A lysine on a helix, flanked by polar and acidic residues, marked the binding site on Arabidopsis thaliana protein DJ-1 homolog C (DJ1C). The binder was an antibody Fv. All structures and binding effects described here were predicted, not measured.

Target sequence: KKVLVPIGYGTEEIEAVVLVDVLRRAGADVTVASVEQKLEVEGSSGTRLLADVLISKCADQVYDLVALPGGMPGAVRLRDCEILEKIMKRQAEDKRLYGAISMAPAITLLPWGLLTRKRTTGHPAFFGKLPTFWAVKTNIQISGELTTSRGPGTSFQFALSLAEQLF

Starting design: VH: EVQLVQSGAEVKKPGASVKVSCKASGYTFTSYYIHWVRQAPGQGLEWIGGINPSSGYTFYRRKFQGRVTMTADTSTSTVYMELSSLRSEDTAVYYCAREPYYDSGWDYWGQGTLVTVSS VL: DVQVTQSPSSLSASVGDRVTITCRSSQSLLYSSGKTYLSWYLHKPGKAPQLLIYYVSNRFSGVPDRFSGSGSGTDFTLTISSLQPEDFATYYCQQYYETPYTFGQGTKVEIK

Predicted structure:
């Protein structure tokens, strides 16, 4: 099973590292890809993370799961990456799994149009930006191929839910 | 001073495999991607895939997925590309090339390795 | 997949001529960082390709000033201001914005 976890400047470290660690322990082939122009990126709390590759090298790969960490400005850096947007739209169109935690549902997925008719949760501070009738306040929300979660405190639950869906 | 030196020409039968080496010198091996590109007779350049030697991460062009394997040996600063289930249309000169991790162009290339696939 | 198309496929020229080769991409090669991922290579038979230009217009170290690159978004040009005997070769543009990385079909520059 192939998984993509993109990261950028200001990515939430807990959310990213827990995703990678849990999914790799579950047996997934996890690629950490930087959307920046270098492999080393600084997370939202100053942690330096080293990606496996730049996102440009991931453009034509097929992933069983693409999982987005949150963080500010991390979620914005992901949103602004056209390559990642194309990967995610293809993921959704092909009905393959994707997930977003914390700020990523509202900041990253919503502008891409990937929350249409999907029950969604997200970071409390950004919950009001989600579509009113589709927003829910659960720790984990699965809506078809989309899984969303709230923040660093739900990172393990989020990653374990994704691992269960992959295997 | 930067050099990429490839292994010698190979003649193979259809269905066989070939493994081409690319030995790097004169730079920090784990700071650059290595790509493989081929040129069939009378054709242009075709990208096959690449590898990040520091992490071992590989990224292959889809048409080669399942037939190509790239590996790196950091102790000898050498990248290998193995292509299996060879066909006559795989006859080409195969080049390795390096790319900086911050992607400012593929600046140094190996001399090329001719692989001939004939019955 | 991102396609890049070169024009012309071949040309004949004399030493001293100004030569222009165009490359068109099927999508923008401008990344959110502000960099545009288009390069040019020179290739002679029996030799390895040689990098001439990266990021549209940046000459690689040691490349003579007669080589220049220009363009934006989807339309790019390599210009050789005064062709020299060593410049008779095949020239390739390459997009390296995203995989699969692709080269133009090549432009062969021949002696008239």
């Amino acid at each position: 099973k192939k998984v993509l976890v993109p990261i950028g400047y200001g990515t939430e470290e807990i959310e990213a590292v827990v995703l990678v660690d849990v999914l790799r322990r579950a047996g997934a082939d996890v690629t950490v890809a930087s959307v920046e122009q270098k492999l080393e990126v600084e997370g939202s709390s100053g942690t330096r993370l080293l990606a496996d590759v730049l996102i440009s090298k991931c453009a034509d790969q097929v992933y069983d799961l693409v999982a987005l960490p949150g963080g500010m400005p991390g979620a914005v850096r992901l949103r602004d990456c056209e390559i990642l947007e194309k990967i995610m739209k293809r993921q959704a169109e092909d009905k393959r799994l994707y997930g977003a935690i914390s700020m990523a549902p509202a900041i990253t997925l919503l502008p891409w149009g990937l929350l249409t008719r999907k029950r969604t949760t997200g970071h409390p501070a950004f919950f009001g930006k989600l579509p009113t009738f589709w927003a829910v306040k659960t720790n984990i929300q699965i809506s078809g191929e989309l899984t969303t979660s709230r923040g660093p405190g739900t990172s393990f639950q989020f990653a374990l839910s994704l691992a269960e869906q992959l295997f | 001073e930067v050099q990429l030196v490839q292994s010698g020409a190979e003649v193979k039968k259809p269905g066989a495999s070939v493994k081409v080496s690319c030995k790097a010198s004169g730079y920090t091996f784990t700071s650059y991607y290595i790509h493989w590109v081929r040129q069939a007779p009378g054709q242009g350049l075709e990208w096959i895939g690449g590898i990040n030697p520091s992490s071992g991460y590989t990224f292959y062009r889809r048409k080669f997925q399942g037939r190509v394997t790239m590996t790196a040996d950091t102790s000898t600063s050498t990248v290998y590309m193995e292509l299996s289930s060879l066909r006559s249309e795989d006859t080409a000169v195969y080049y390795c090339a390096r790319e900086p991790y911050y992607d400012s162009g593929w600046d140094y290339w190996g001399q090329g390795t001719l692989v001939t696939v004939s019955s | 997949d991102v396609q890049v198309t070169q024009s012309p496929s071949s040309l004949s020229a004399s030493v001293g001529d100004r030569v222009t080769i165009t490359c068109r991409s099927s999508q923008s090669l401008l990344y959110s960082s502000g960099k545009t991922y288009l390069s040019w290579y020179l290739h002679k038979p029996g030799k390895a390709p040689q990098l001439l230009i990266y990021y549209v217009s940046n000459r690689f170290s040691g490349v003579p000033d007669r080589f220049s690159g220009s363009g934006s978004g989807t339309d790019f040009t390599l210009t050789i201001s005064s062709l020299q005997p060593e410049d008779f070769a095949t020239y390739y543009c390459q997009q390296y914005y995203e995989t699969p990385y692709t080269f133009g079909q090549g432009t062969k520059v021949e002696i008239k």

Binder residues carry the prefix H: (heavy chain) or L: (light chain), target residues carry none, and numbering is sequential along each chain. Initially that lysine, K57, formed a salt bridge with H:E99 and lay against H:Y33, H:F59 and L:T99.

## Variant 1

Predicted affinity rose after S to Y at position L:33 and Y to E at position L:55. L:S33 had hydrogen-bonded to Q37 and L:Y55 had grazed it, but neither replacement held a stable contact. Instead, H:Y102 and the H:D103 backbone engaged Q37, suggesting an indirect benefit. Both mutations were carried forward.

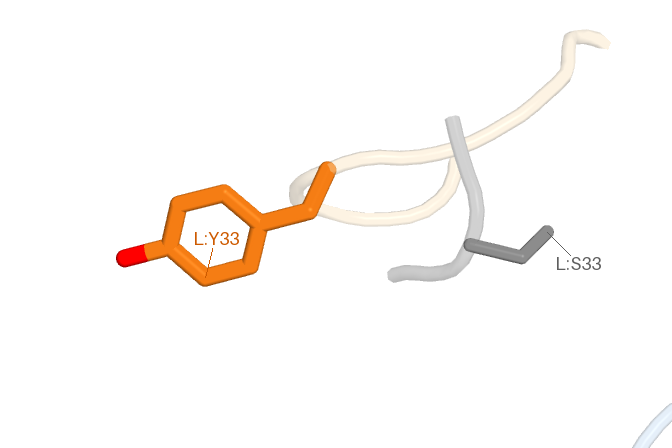
S to Y at position L:33, with the old side chain gray and the new orange; target residues, blue in other close-ups, were too distant to draw. In every panel, a dashed line is a polar contact in that particular model; the text follows the consensus of the predictions, so the two can differ.

## Variant 2

With R to Q at position H:62, W to F at position H:106 and Y to S at position L:33, the binder was predicted to bind far worse than the running best. L:S33 rested against Q37, while H:Y102 and the H:D103 backbone released it. Neither mutated heavy-chain residue had much target contact before or after, so the size of the drop remained unexplained.

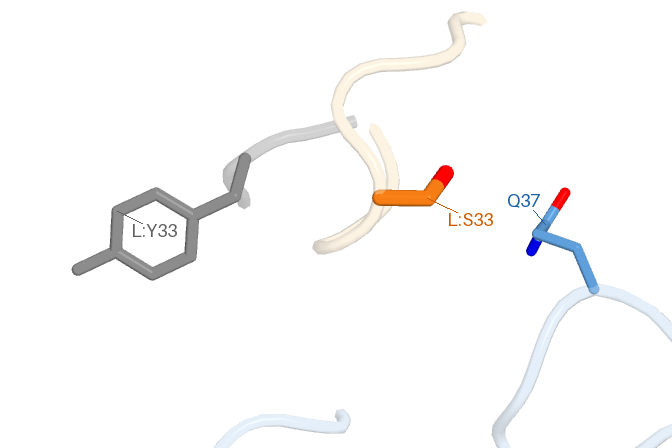
Y to S at position L:33, with target Q37.

## Variant 3

In the variant with Y to S at position L:33 and T to N at position L:36, modelled recognition was essentially intact. Neither position contacted the target consistently, before or after. L:Y33 thus appeared dispensable here, although neither mutation was kept.

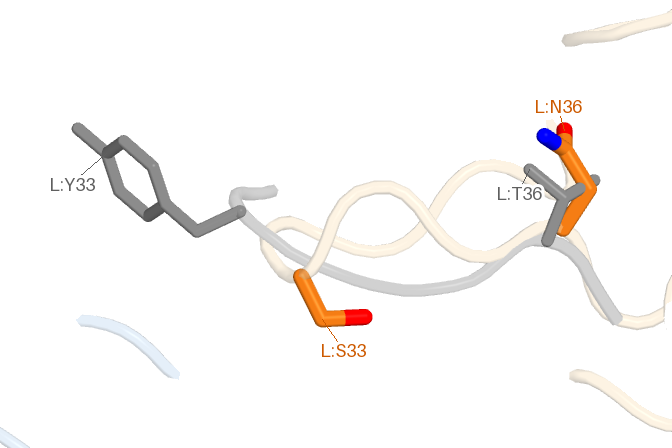
Y to S at position L:33 and T to N at position L:36, with no target residue near enough to draw.

## Variant 4

With R to Q at position H:62, W to F at position H:106 and Y to R at position L:31 in place, expected binding was about the same. L:R31 preserved the tyrosine's contact with I83 and added a salt bridge to E82. Meanwhile, Q37 passed from H:Y102 and H:D103 to L:Y33 and L:K35. Gains and losses may have cancelled, and the running best stood.

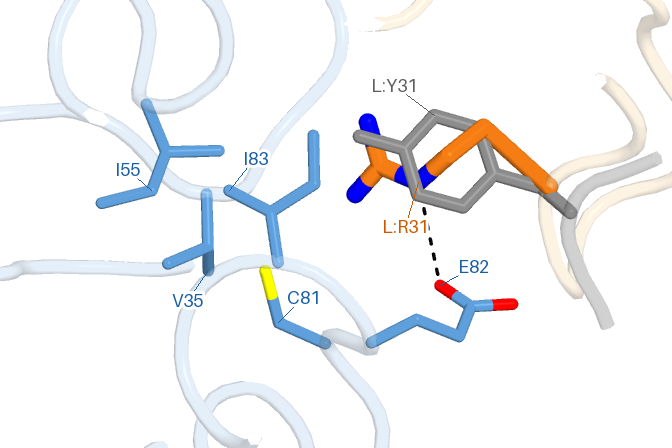
Y to R at position L:31, with target V35, I55, C81, E82 and I83.

## Variant 5

Computed affinity following Y to S at position L:33 and T to I at position L:99 was lower. L:S33 merely brushed Q37. The L:T99 hydroxyl had hydrogen-bonded to D60 and the backbone of S56, K57 and A59. Isoleucine kept the main-chain bond to S56 and lay against K57, A59 and Q61, but had no hydroxyl to offer. This probably contributed to the decline, and both mutations were discarded.

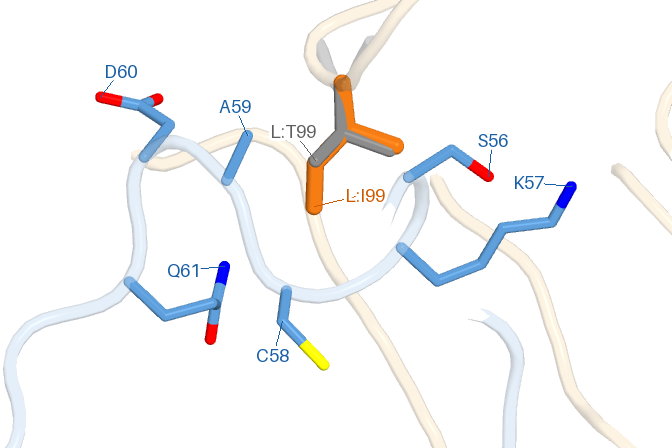
T to I at position L:99, with target S56 through Q61.

## Variant 6

According to the prediction, R to Q at position H:62 with Y to R at position L:31 gave slightly better binding than the running best. L:R31 again paired with the acidic E82 while covering I83, and H:Q62 stayed peripheral. Only the retained H:W106 distinguished this design from variant 4, hinting at a small, indirect preference for tryptophan. Both mutations were kept.

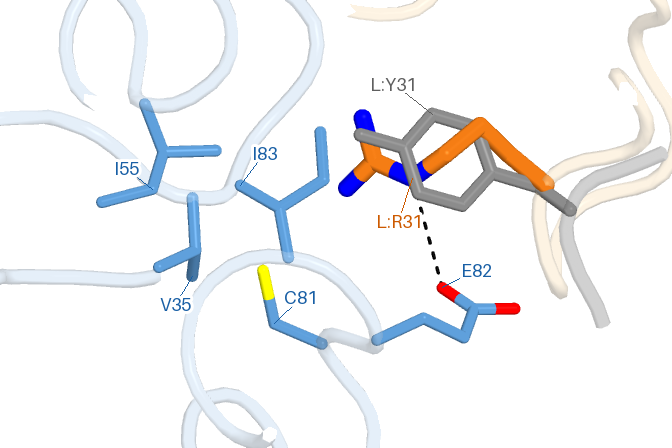
Y to R at position L:31, beside target residues including E82 and I83.

## Variant 7

After S to K at position L:32, predicted recognition was about the same. The serine's hydrogen bond to the D80 backbone gave way to a salt bridge with its side chain. However, the lysine approached the positively charged R79, and L:R31 lost E82 and I83, possibly offsetting the gain. The mutation was not adopted.

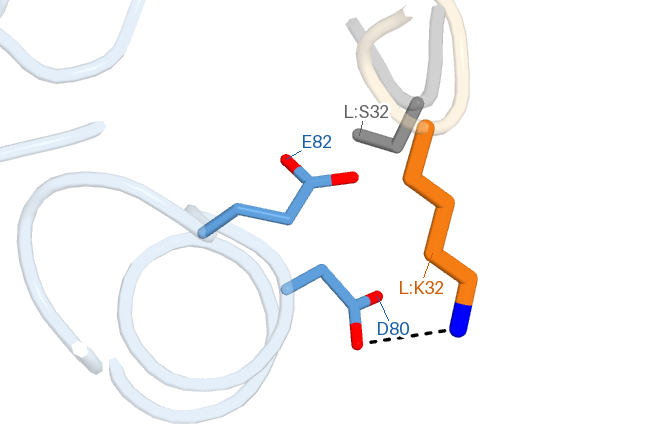
S to K at position L:32, with target D80 and E82.

## Variant 8

With Q to E at position L:27 in place, the binder was expected to bind much as before. A marginal contact with K86 became a salt bridge. Exposed charge pairs often barely repay the cost of displacing water, which may have applied here. The running best was unchanged.

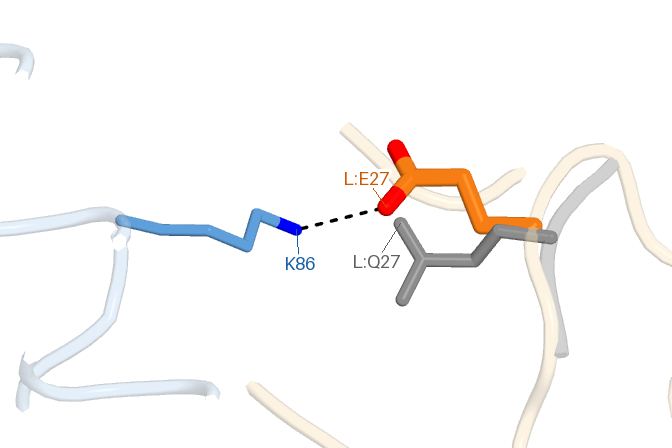
Q to E at position L:27, with target K86.

## Variant 9

Modelled affinity following Q to E at position L:27 and S to K at position L:32 was essentially unchanged. Salt bridges formed with K86 and D80, but L:K32 again sat near R79, and L:R31 again let go of E82 and I83. The pair was set aside.

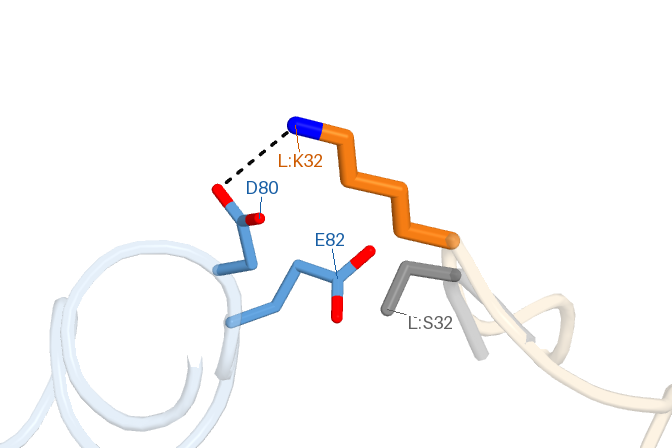
S to K at position L:32, beside target D80 and E82.

## Variant 10

The variant with W to F at position H:106 and Y to S at position L:33 was predicted to bind about as well as the running best. Q37 moved from L:Y33 and L:K35 to H:Y102 and H:D103, while L:R31 lost E82 and I83. Although not kept, this design contained all the mutations of variant 2, suggesting that their cost depended on the residue at L:31.

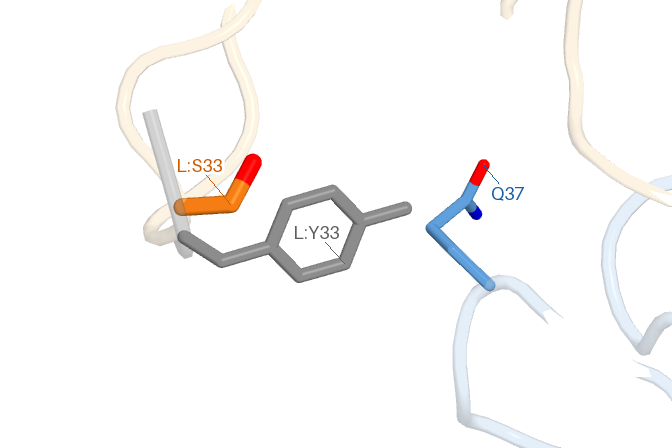
Y to S at position L:33, with target Q37.

## Variant 11

In the variant with S to K at position L:32 and Y to S at position L:33, computed recognition was slightly better. L:K32 formed a salt bridge with D80 and lay against E82, now without the close approach to R79 seen in variant 7. The smaller neighbour may have let it settle more favorably. H:Y102 and H:D103 took over Q37, although L:R31 lost E82 and I83. Both mutations were carried forward.

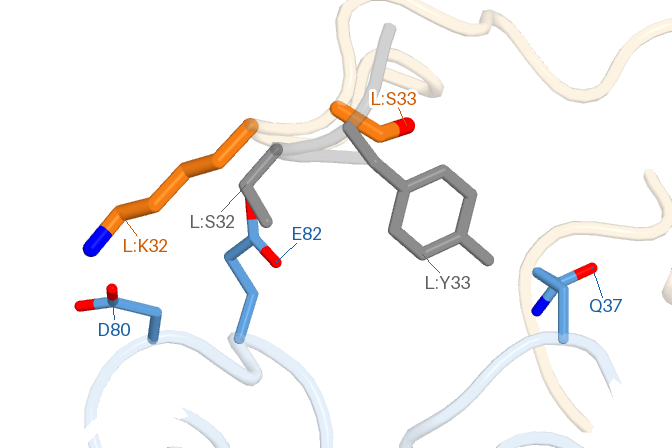
S to K at position L:32 and Y to S at position L:33, with target Q37, D80 and E82.

## Variant 12

With Y to S at position H:102 and K to N at position L:32 in place, expected binding stayed about level. H:S102 only skimmed Q37, where the tyrosine had packed. L:N32 replaced the salt bridge with hydrogen bonds to E82 and the D80 backbone, suggesting that a neutral polar group could also serve. Neither mutation was retained.

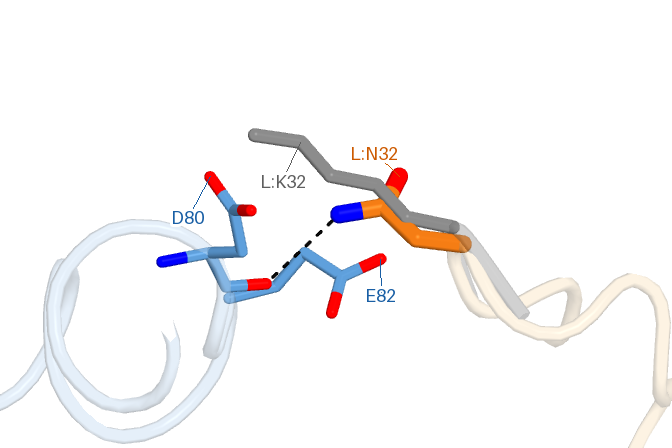
K to N at position L:32, with target D80 and E82.

## Variant 13

Predicted affinity following Q to R at position H:62 and Q to E at position L:27 hardly changed. H:R62, like the glutamine, stayed at the edge of the interface near D60. L:E27 turned a hydrogen bond with K86 into a salt bridge, again without evident benefit. The running best stood.

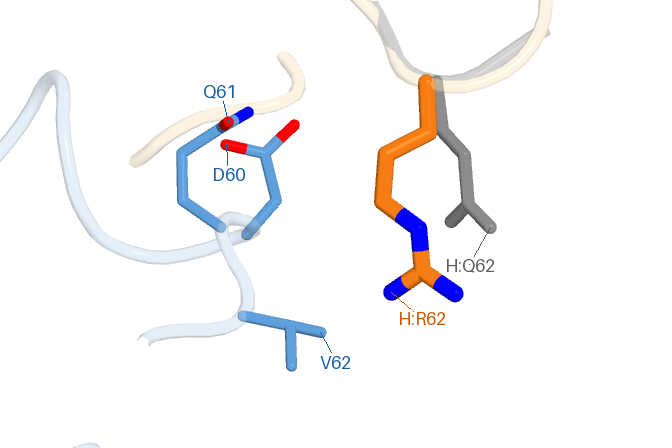
Q to R at position H:62, with target D60, Q61 and V62.

## Variant 14

The variant with Y to L at position H:101, L to H at position L:30 and T to N at position L:99 was predicted to bind worse than the running best. H:L101 still lay against L39, and L:H30 lost a faint contact with E82. L:N99 hydrogen-bonded to the backbone of K57, A59 and D60, but lacked threonine's side-chain bond to S56. H:Y102 and H:D103 also lost contacts with Q37. No single mutation could be blamed, and none was kept.

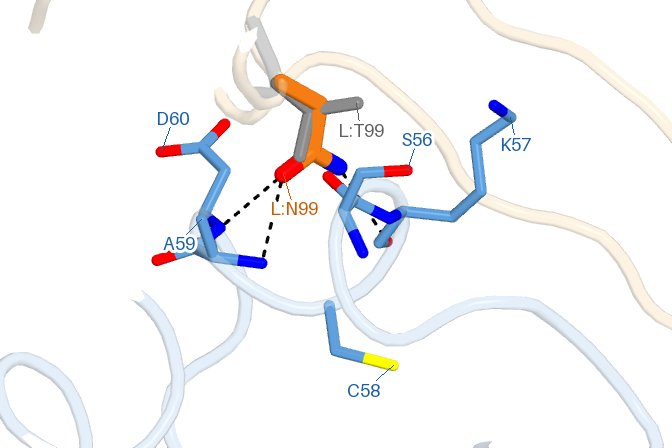
T to N at position L:99, with target S56 through D60.

## Final design and site preferences

Variant 11 was the overall best, with far better predicted binding than the start. It carried R to Q at position H:62, Y to R at position L:31, S to K at position L:32 and Y to E at position L:55.

Final sequence: VH: EVQLVQSGAEVKKPGASVKVSCKASGYTFTSYYIHWVRQAPGQGLEWIGGINPSSGYTFYRQKFQGRVTMTADTSTSTVYMELSSLRSEDTAVYYCAREPYYDSGWDYWGQGTLVTVSS VL: DVQVTQSPSSLSASVGDRVTITCRSSQSLLRKSGKTYLSWYLHKPGKAPQLLIYEVSNRFSGVPDRFSGSGSGTDFTLTISSLQPEDFATYYCQQYYETPYTFGQGTKVEIK

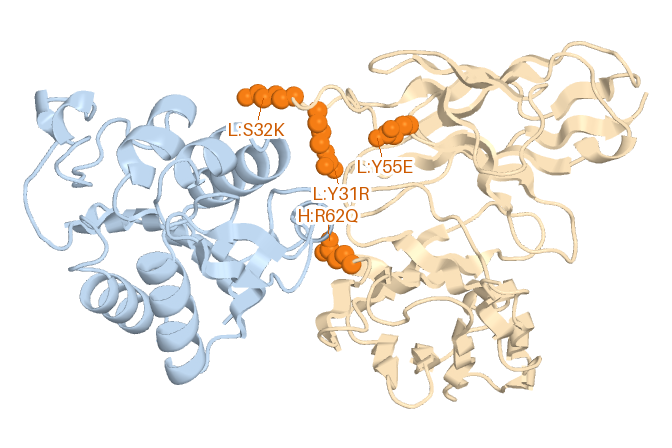
The final complex, with the target pale blue, the binder pale orange and side chains differing from the start as orange spheres.

The predictions favored a binder that surrounded K57 with acidic side chains (H:E99, H:D103) and aromatic ones (H:Y33, H:F59, L:Y101). H:Y57 covered T31, D52 and V53, H:Y101 met L39, and L:E98 paired with K86, although most of these positions were never varied. The best design also placed threonine at L:99 to hydrogen-bond along S56 to D60, held Q37 through H:Y102 and H:D103, and offered D80 a lysine at L:32 beside a small residue at L:33.

The predictions argued against replacing L:T99, since both variants that did so fared worse, though each carried other mutations. They also discouraged adding salt bridges for their own sake: an extra one to K86 brought no clear gain, nor did one to D80 when the lysine also approached R79.